Student: The site on this SnoaL-like domain-containing protein mixes greasy side chains with charged ones. How can a nanobody cover the former without stranding the latter away from water?

The target sequence is: MSEFATPRAVFQRLIDGVTARRPDGLPQLYAEDAVVVHPFAHPASRLEGREALRAHFARLETLPVEMKARNVVVHQTADPEVIVAEFEYAGRNTETGRDFVVPNVFVMRVRGGRIVESRDYAHHQAFEEAMA

The starting nanobody is: QLQLVETGGGLVKPGGSLRLSCVVSGFAIEYFNMAWVRQAPGKELEWVSTIRQYKGETYYEDSVRGRFTISTDNAKNTLYLQMSSLKPEDTAVYYCARVTRSRDSDEPIYDPWGQGTQVTVSS

A model of the two together, with the target as the first chain:
């Protein structure tokens, strides 16, 4: 990832990689010491460092889903490093055949072309229902 | 290769306790609802307990409520069933399972599930 990539460009590469189910490059979108939290998870979760993120993306790859990002709206804040991205993952559970939509809001700081911190506000109940 | 391996069964006297473990490989249990089911000699498969991963909500069959506790350790990818105040009618093979649903029904489907561990409660 270019050190001059905008926060919007980095976010777009993240959701493209997740939905294409290609996890190998995703940890490199993050700074080595990046922090990602999921404040609405129960219990709330915190991922510290690129290696924790590598493990996280590897686990996500085991999910039986086909999905795309939809309704993507990226808000540039007054801080040029910080964006708020609204979007949803929409798709199908490939084991059950059930369709799903999981709304998300990420508040993300990008510095030097890499995510240094992110608060990922996912709709975890919708995600649970998608996996059921 | 999805695999669920139950351990911790055995012979115990009435009133005793056992802790069952289910080590899972091939999927991350943190993303799924998980359950314990059992089959007593000559009887149908019976649901025992379910844990939802979203809020950690737990559900129990009436005869075990207050005596059994389901839990997980996501870091070890392991599901547990702590059983206390055991009774002879708890004698069964206990299986852990991932809970899903078919597209057309809210009825649970247990897929995959393990080989089971025998629990025998006898004097």

Tutor: Compare each mutant with the parent sequence, meaning the best design so far. Every structure and binding effect here is computed, not measured. Numbering runs sequentially along each chain, without an antibody scheme.

Student: p.Asp111Asn in CDR3: keep or toss?

Tutor: Keep; predicted binding improves, and this becomes the parent sequence. The starting nanobody has no reliable placement on the target, whereas this mutant does. The substitution removes a negative charge, but Asn111 makes no stable contact, so contacts don't explain the gain.

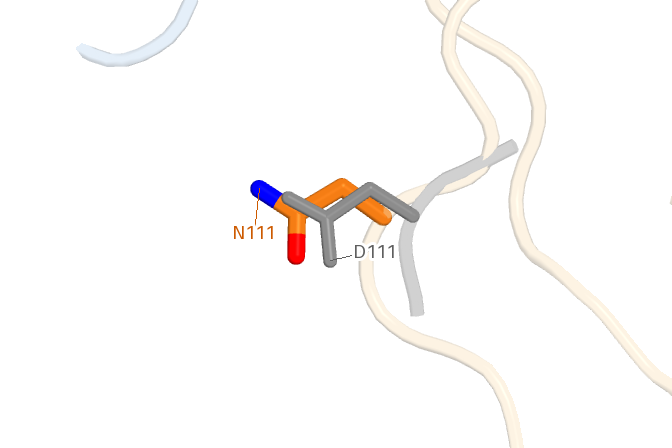
The site of p.Asp111Asn, old side chain gray and new orange, with no target residue (blue in close-ups) near enough to draw. These views use one predicted model apiece and draw its polar contacts as dashes; a bond that most other predictions lack is treated as absent in the text.

Student: True or false: p.Asn33Tyr + p.Gln53Lys + p.Thr100His is predicted to bind less tightly than the parent sequence.

Tutor: True, far less tightly. In the parent sequence, CDR1's Asn33 grazes target Glu128, CDR2's Gln53 rests against it, and CDR3's Thr100 meets target Thr96. The mutant cannot be placed reliably, and no single substitution can be blamed.

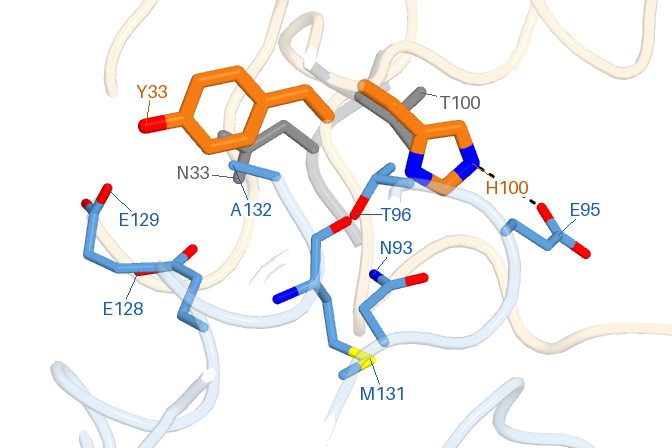
The substitutions p.Asn33Tyr + p.Thr100His, with target Glu95, Thr96 and Glu128.

Student: Is p.Asn33Asp expected to keep, gain or lose binding?

Tutor: Likely to lose a great deal. Asn33's light touch on target Glu128 gives way to no dependable pose at all. Aspartate is nearly the same size, so repulsion between two carboxylates is a plausible cause.

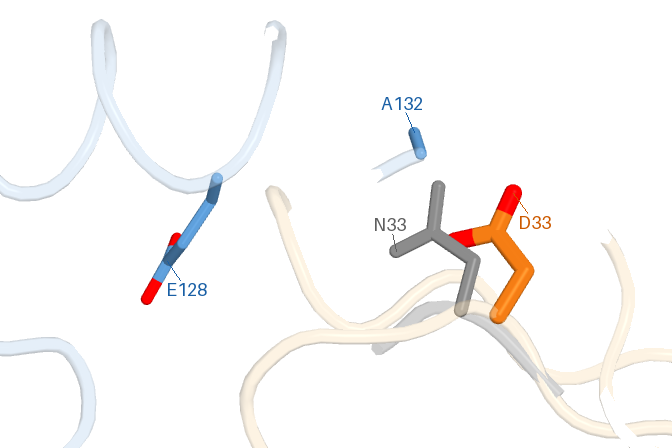
The substitution p.Asn33Asp, with target Glu128 and Ala132.

Student: Does p.Glu30Asp + p.Phe32Ile + p.Arg101Ile make a weaker binder?

Tutor: Yes, much weaker in the prediction. In CDR1, Glu30 forms a salt bridge with target Arg59, and Phe32 covers target Leu63, Pro64 and Met131. CDR3's Arg101 sits near the like-charged target Arg98. The mutant has no convincing pose; a shorter acid or a missing ring may outweigh any relief from repulsion.

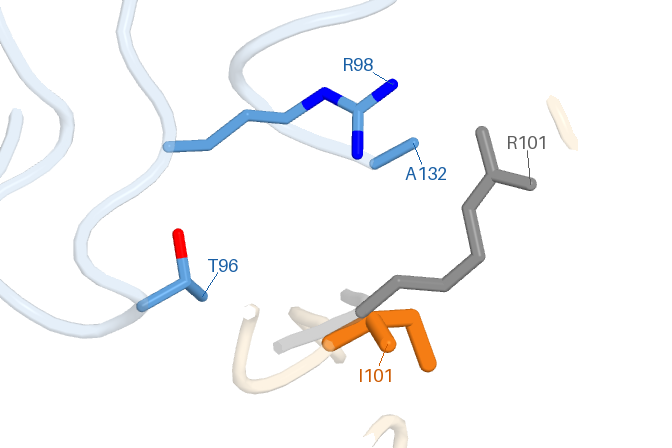
The substitution p.Arg101Ile, with target Thr96, Arg98 and Ala132.

Student: Keep or toss p.Lys55Arg + p.Ser102Tyr + p.Arg103Lys?

Tutor: Keep; computed binding improves, and all three carry forward. CDR2's residue 55 still leans on target His42. In CDR3, Ser102 only brushes target Arg98, whereas Tyr102 lies against target Glu95 and Thr96. Lys103 retains contact with target Gly97 and adds a backbone-to-backbone hydrogen bond with Thr96. Although binder Phe32 loses target Pro64, a closer CDR3 fit may explain the shared gain.

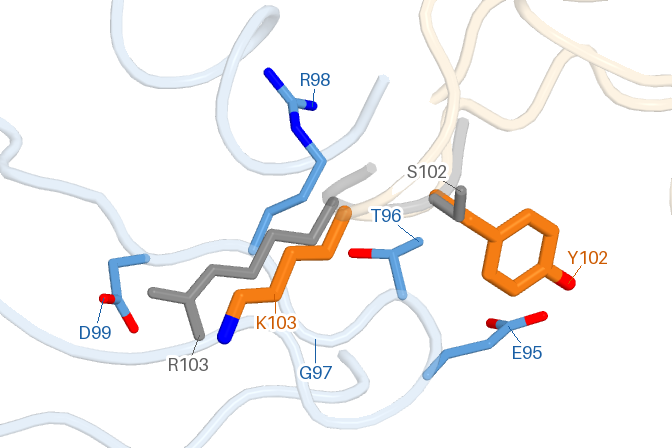
The substitutions p.Ser102Tyr + p.Arg103Lys, with target Glu95, Thr96, Gly97 and Arg98.

Student: True or false: p.Tyr31Asn lowers predicted affinity.

Tutor: True, sharply. CDR1's Tyr31 nestles against target Arg59, Leu60, Leu63 and Phe127, while the mutant finds no trustworthy placement. A small polar amide probably cannot cover that largely hydrophobic patch.

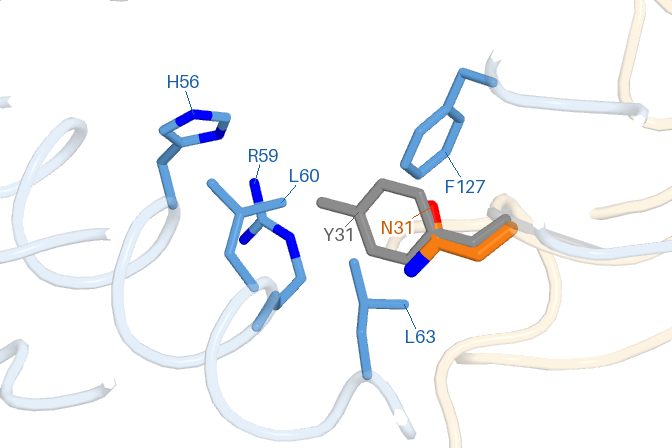
The p.Tyr31Asn mutant laid onto the earlier design's pose, with target Arg59, Leu60, Leu63 and Phe127.

Student: Should p.Tyr31Ile + p.Gln53Asn + p.Arg55Leu keep, gain or lose binding?

Tutor: It is likely to lose binding. Ile31 keeps target Leu63 and Phe127 and adds Met131, but drops Arg59 and Leu60. Residue 53 trades target Glu128 for a faint touch on His42, while residue 55 moves from His42 to Glu128. Binder Tyr54 leaves target Gln125, meets Phe127 and hydrogen-bonds to His124, apparently without compensating enough.

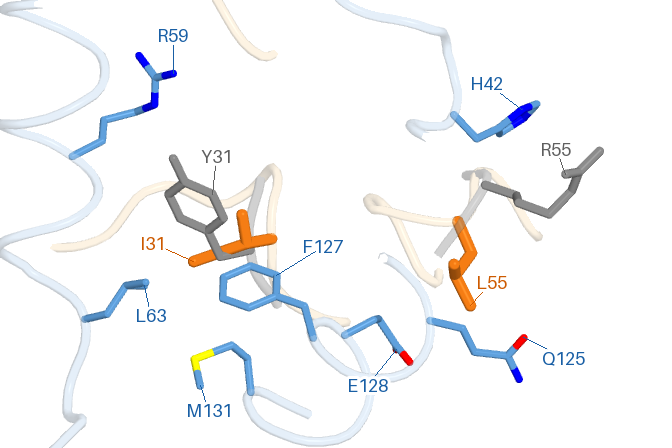
The substitutions p.Tyr31Ile + p.Arg55Leu, with target His42, Leu63, Phe127 and Glu128.

Student: Does p.Arg98His in the binder's CDR3 weaken it?

Tutor: Yes, predicted binding is far weaker. Binder Arg98 forms a salt bridge with target Glu95; with histidine, no reliable pose remains. Being shorter and mostly uncharged, histidine presumably cannot sustain that pairing.

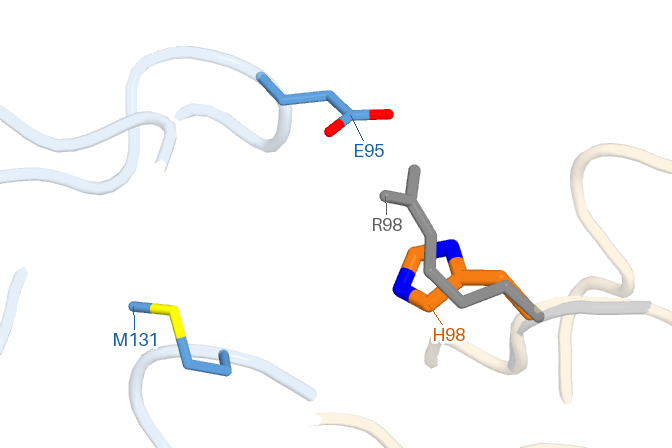
The p.Arg98His mutant laid onto the earlier design's pose, with target Glu95 and Met131.

Student: p.Arg101His: keep or toss?

Tutor: Toss; modelled binding worsens. Both residues hydrogen-bond through their backbone to that of target Ala132, and histidine removes the like-charge encounter with target Arg98. That looks helpful, so these contacts leave the loss unexplained.

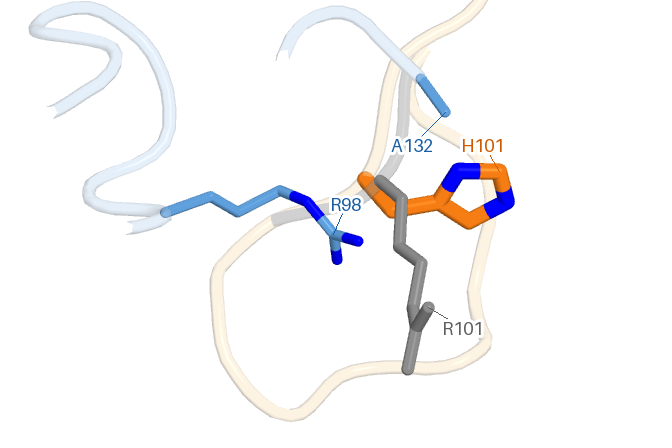
The substitution p.Arg101His, with target Arg98 and Ala132.

Student: True or false: p.Tyr31Trp + p.Tyr54Arg + p.Tyr102Gly binds less tightly than the parent sequence.

Tutor: True, as computed. Trp31 swaps target Arg59 for His56. CDR2's Tyr54 lies against target His124, Gln125 and Glu128; Arg54 hydrogen-bonds to His124 and retains Glu128. Gly102 gives up target Glu95 and Thr96 for a backbone hydrogen bond to target Arg98. Among other shifts, binder Arg52 gains a salt bridge with target Glu129, so extra polar bonds need not improve a design.

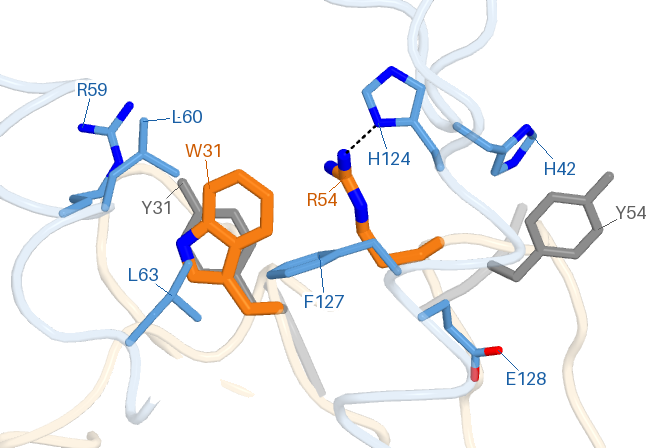
The substitutions p.Tyr31Trp + p.Tyr54Arg, with target Leu63, His124, Phe127 and Glu128.

Student: What is expected of p.Tyr31Trp alone: binding kept, gained or lost?

Tutor: Likely lost, to a degree. Tryptophan preserves contact with target Leu60, Leu63 and Phe127, but again exchanges Arg59 for His56. The plain drop suggests that the larger ring fits this patch less well.

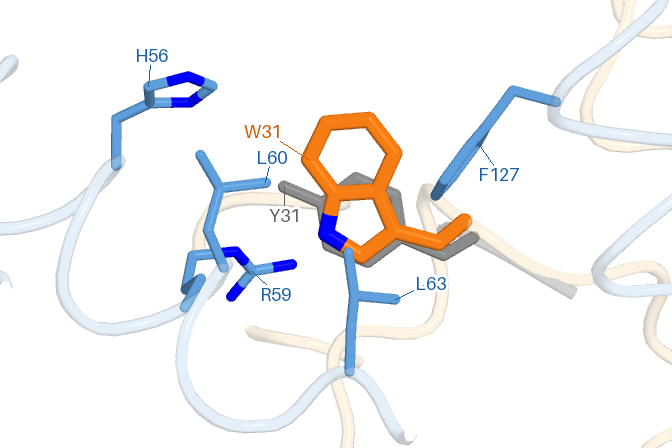
The substitution p.Tyr31Trp, with target His56, Arg59, Leu60, Leu63 and Phe127.

Student: Is p.Tyr31Leu + p.Tyr54Leu + p.Tyr102Phe a weaker binder?

Tutor: Not weaker, just about equivalent in the prediction, so the parent sequence stays. Leu31 retains only target Leu63, and Phe102 only target Thr96. Leu54 exchanges target His124 and Gln125 for Phe127 while holding Glu128. Gains and losses may be cancelling.

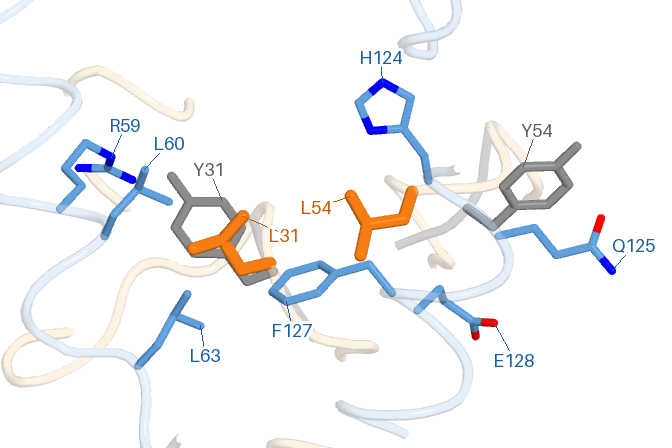
The substitutions p.Tyr31Leu + p.Tyr54Leu, with target Leu63, Phe127 and Glu128.

Student: Keep or toss p.Tyr54Phe?

Tutor: Either. Predicted binding is essentially unaffected, and the parent sequence stands. Without its hydroxyl, the ring leaves target His124 and Gln125 for Phe127, still touching Glu128. Binder Arg55 leaves target His42 for a salt bridge with Glu128, which binder Gln53 no longer touches. The exchange seems to break even.

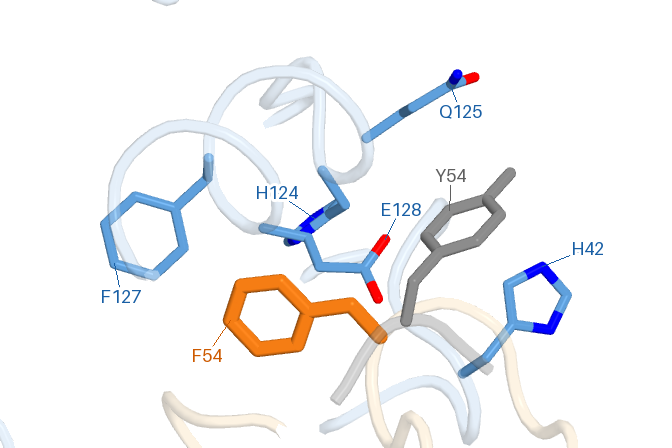
The substitution p.Tyr54Phe, with target His124, Gln125, Phe127 and Glu128.

Student: True or false: p.Tyr31Ile alone loosens binding.

Tutor: True, by a large predicted margin. Ile31 keeps target Leu63 and adds Met131, but loses Arg59, Leu60 and Phe127. Hydrophobicity without tyrosine's reach appears insufficient. The milder loss alongside p.Gln53Asn + p.Arg55Leu suggests that context matters too.

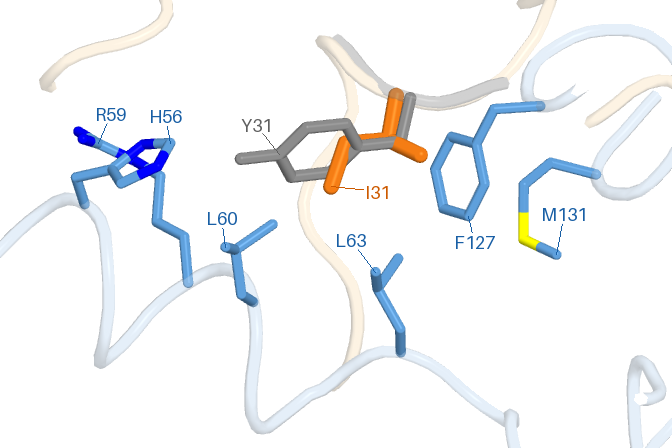
The substitution p.Tyr31Ile, with target Arg59, Leu60, Leu63, Phe127 and Met131.

Student: Should p.Tyr54Leu alone keep, gain or lose binding?

Tutor: It is likely to gain binding, and becomes the parent sequence. Leu54 sits against target Phe127 and Glu128, releasing His124 and Gln125. Binder Arg55 moves from target His42 to Gln125 and a salt bridge with Glu128, while binder Gln53 loses Glu128. Phe54 permits that bridge too without benefit, so leucine's smaller shape may be the difference. This gain may also mask a cost in the earlier mutant containing Leu31.

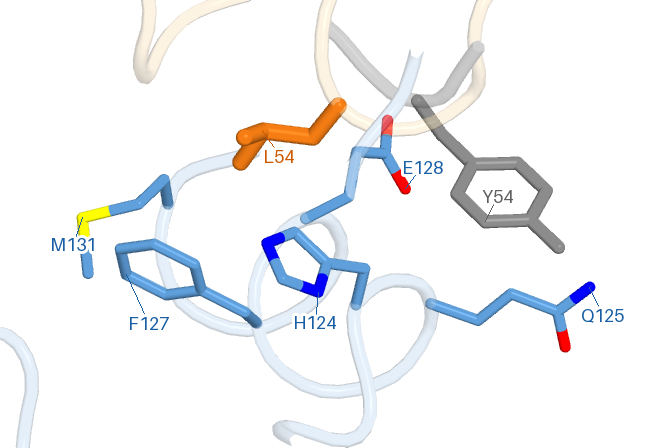
The substitution p.Tyr54Leu, with target His124, Gln125, Phe127 and Glu128.

Student: Does p.Leu54Met + p.Arg55Lys + p.Thr100Ala make the binder weaker?

Tutor: Yes, weaker as modelled. Met54 adds target Met131, Lys55 shifts the salt bridge from target Glu128 to Glu129, and Ala100, like threonine, only skims target Thr96 and Ala132. Binder Phe32 regains target Pro64, but binder Tyr31 loses target Phe127. That loss or the shifted bridge could matter, though the three substitutions cannot be separated.

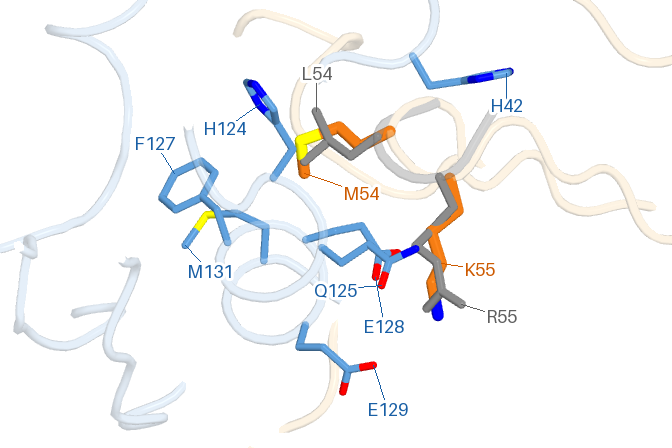
The substitutions p.Leu54Met + p.Arg55Lys, with target Phe127, Glu128, Glu129 and Met131.

Student: Which design ranks best overall?

Tutor: The one carrying p.Tyr54Leu + p.Lys55Arg + p.Ser102Tyr + p.Arg103Lys + p.Asp111Asn. Its predicted binding is far better than the starting nanobody's, with moderate confidence in the interface.

Its sequence is: QLQLVETGGGLVKPGGSLRLSCVVSGFAIEYFNMAWVRQAPGKELEWVSTIRQLRGETYYEDSVRGRFTISTDNAKNTLYLQMSSLKPEDTAVYYCARVTRYKDSDEPIYNPWGQGTQVTVSS

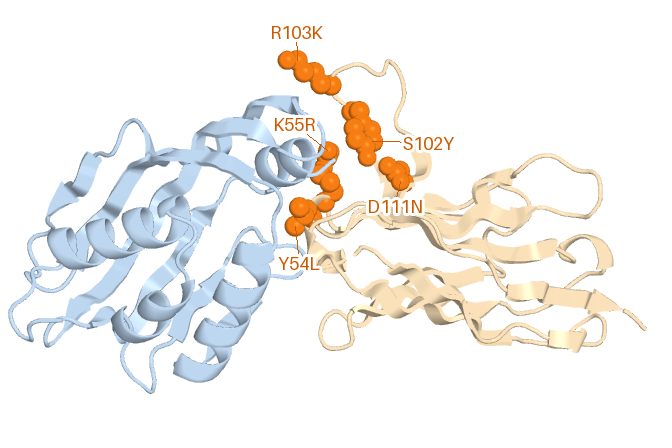
The whole final complex, target pale blue and binder pale orange, with side chains that differ from the start as orange spheres.

Student: What does this target want from a binder?

Tutor: The predictions favor hydrophobic cover bordered by complementary charges. Binder Tyr31, Phe32 and Leu54 together cover target Leu60, Leu63, Phe127 and Met131. Binder Glu30 pairs with target Arg59, and binder Arg98 with target Glu95. Target Glu128 takes salt bridges from binder Arg52 and Arg55 and a hydrogen bond from neutral Asn33. Binder Tyr102 and Lys103 fit the target loop around Thr96, though they improve the design only as a group with Arg55.

Single substitutions give the firmest evidence: the predictions favor tyrosine at binder position 31, leucine at 54, asparagine at 33 and 111, and arginine at 98 and 101. They argue against asparagine, isoleucine or tryptophan at 31, aspartate at 33 or 111, and histidine at 98 or 101.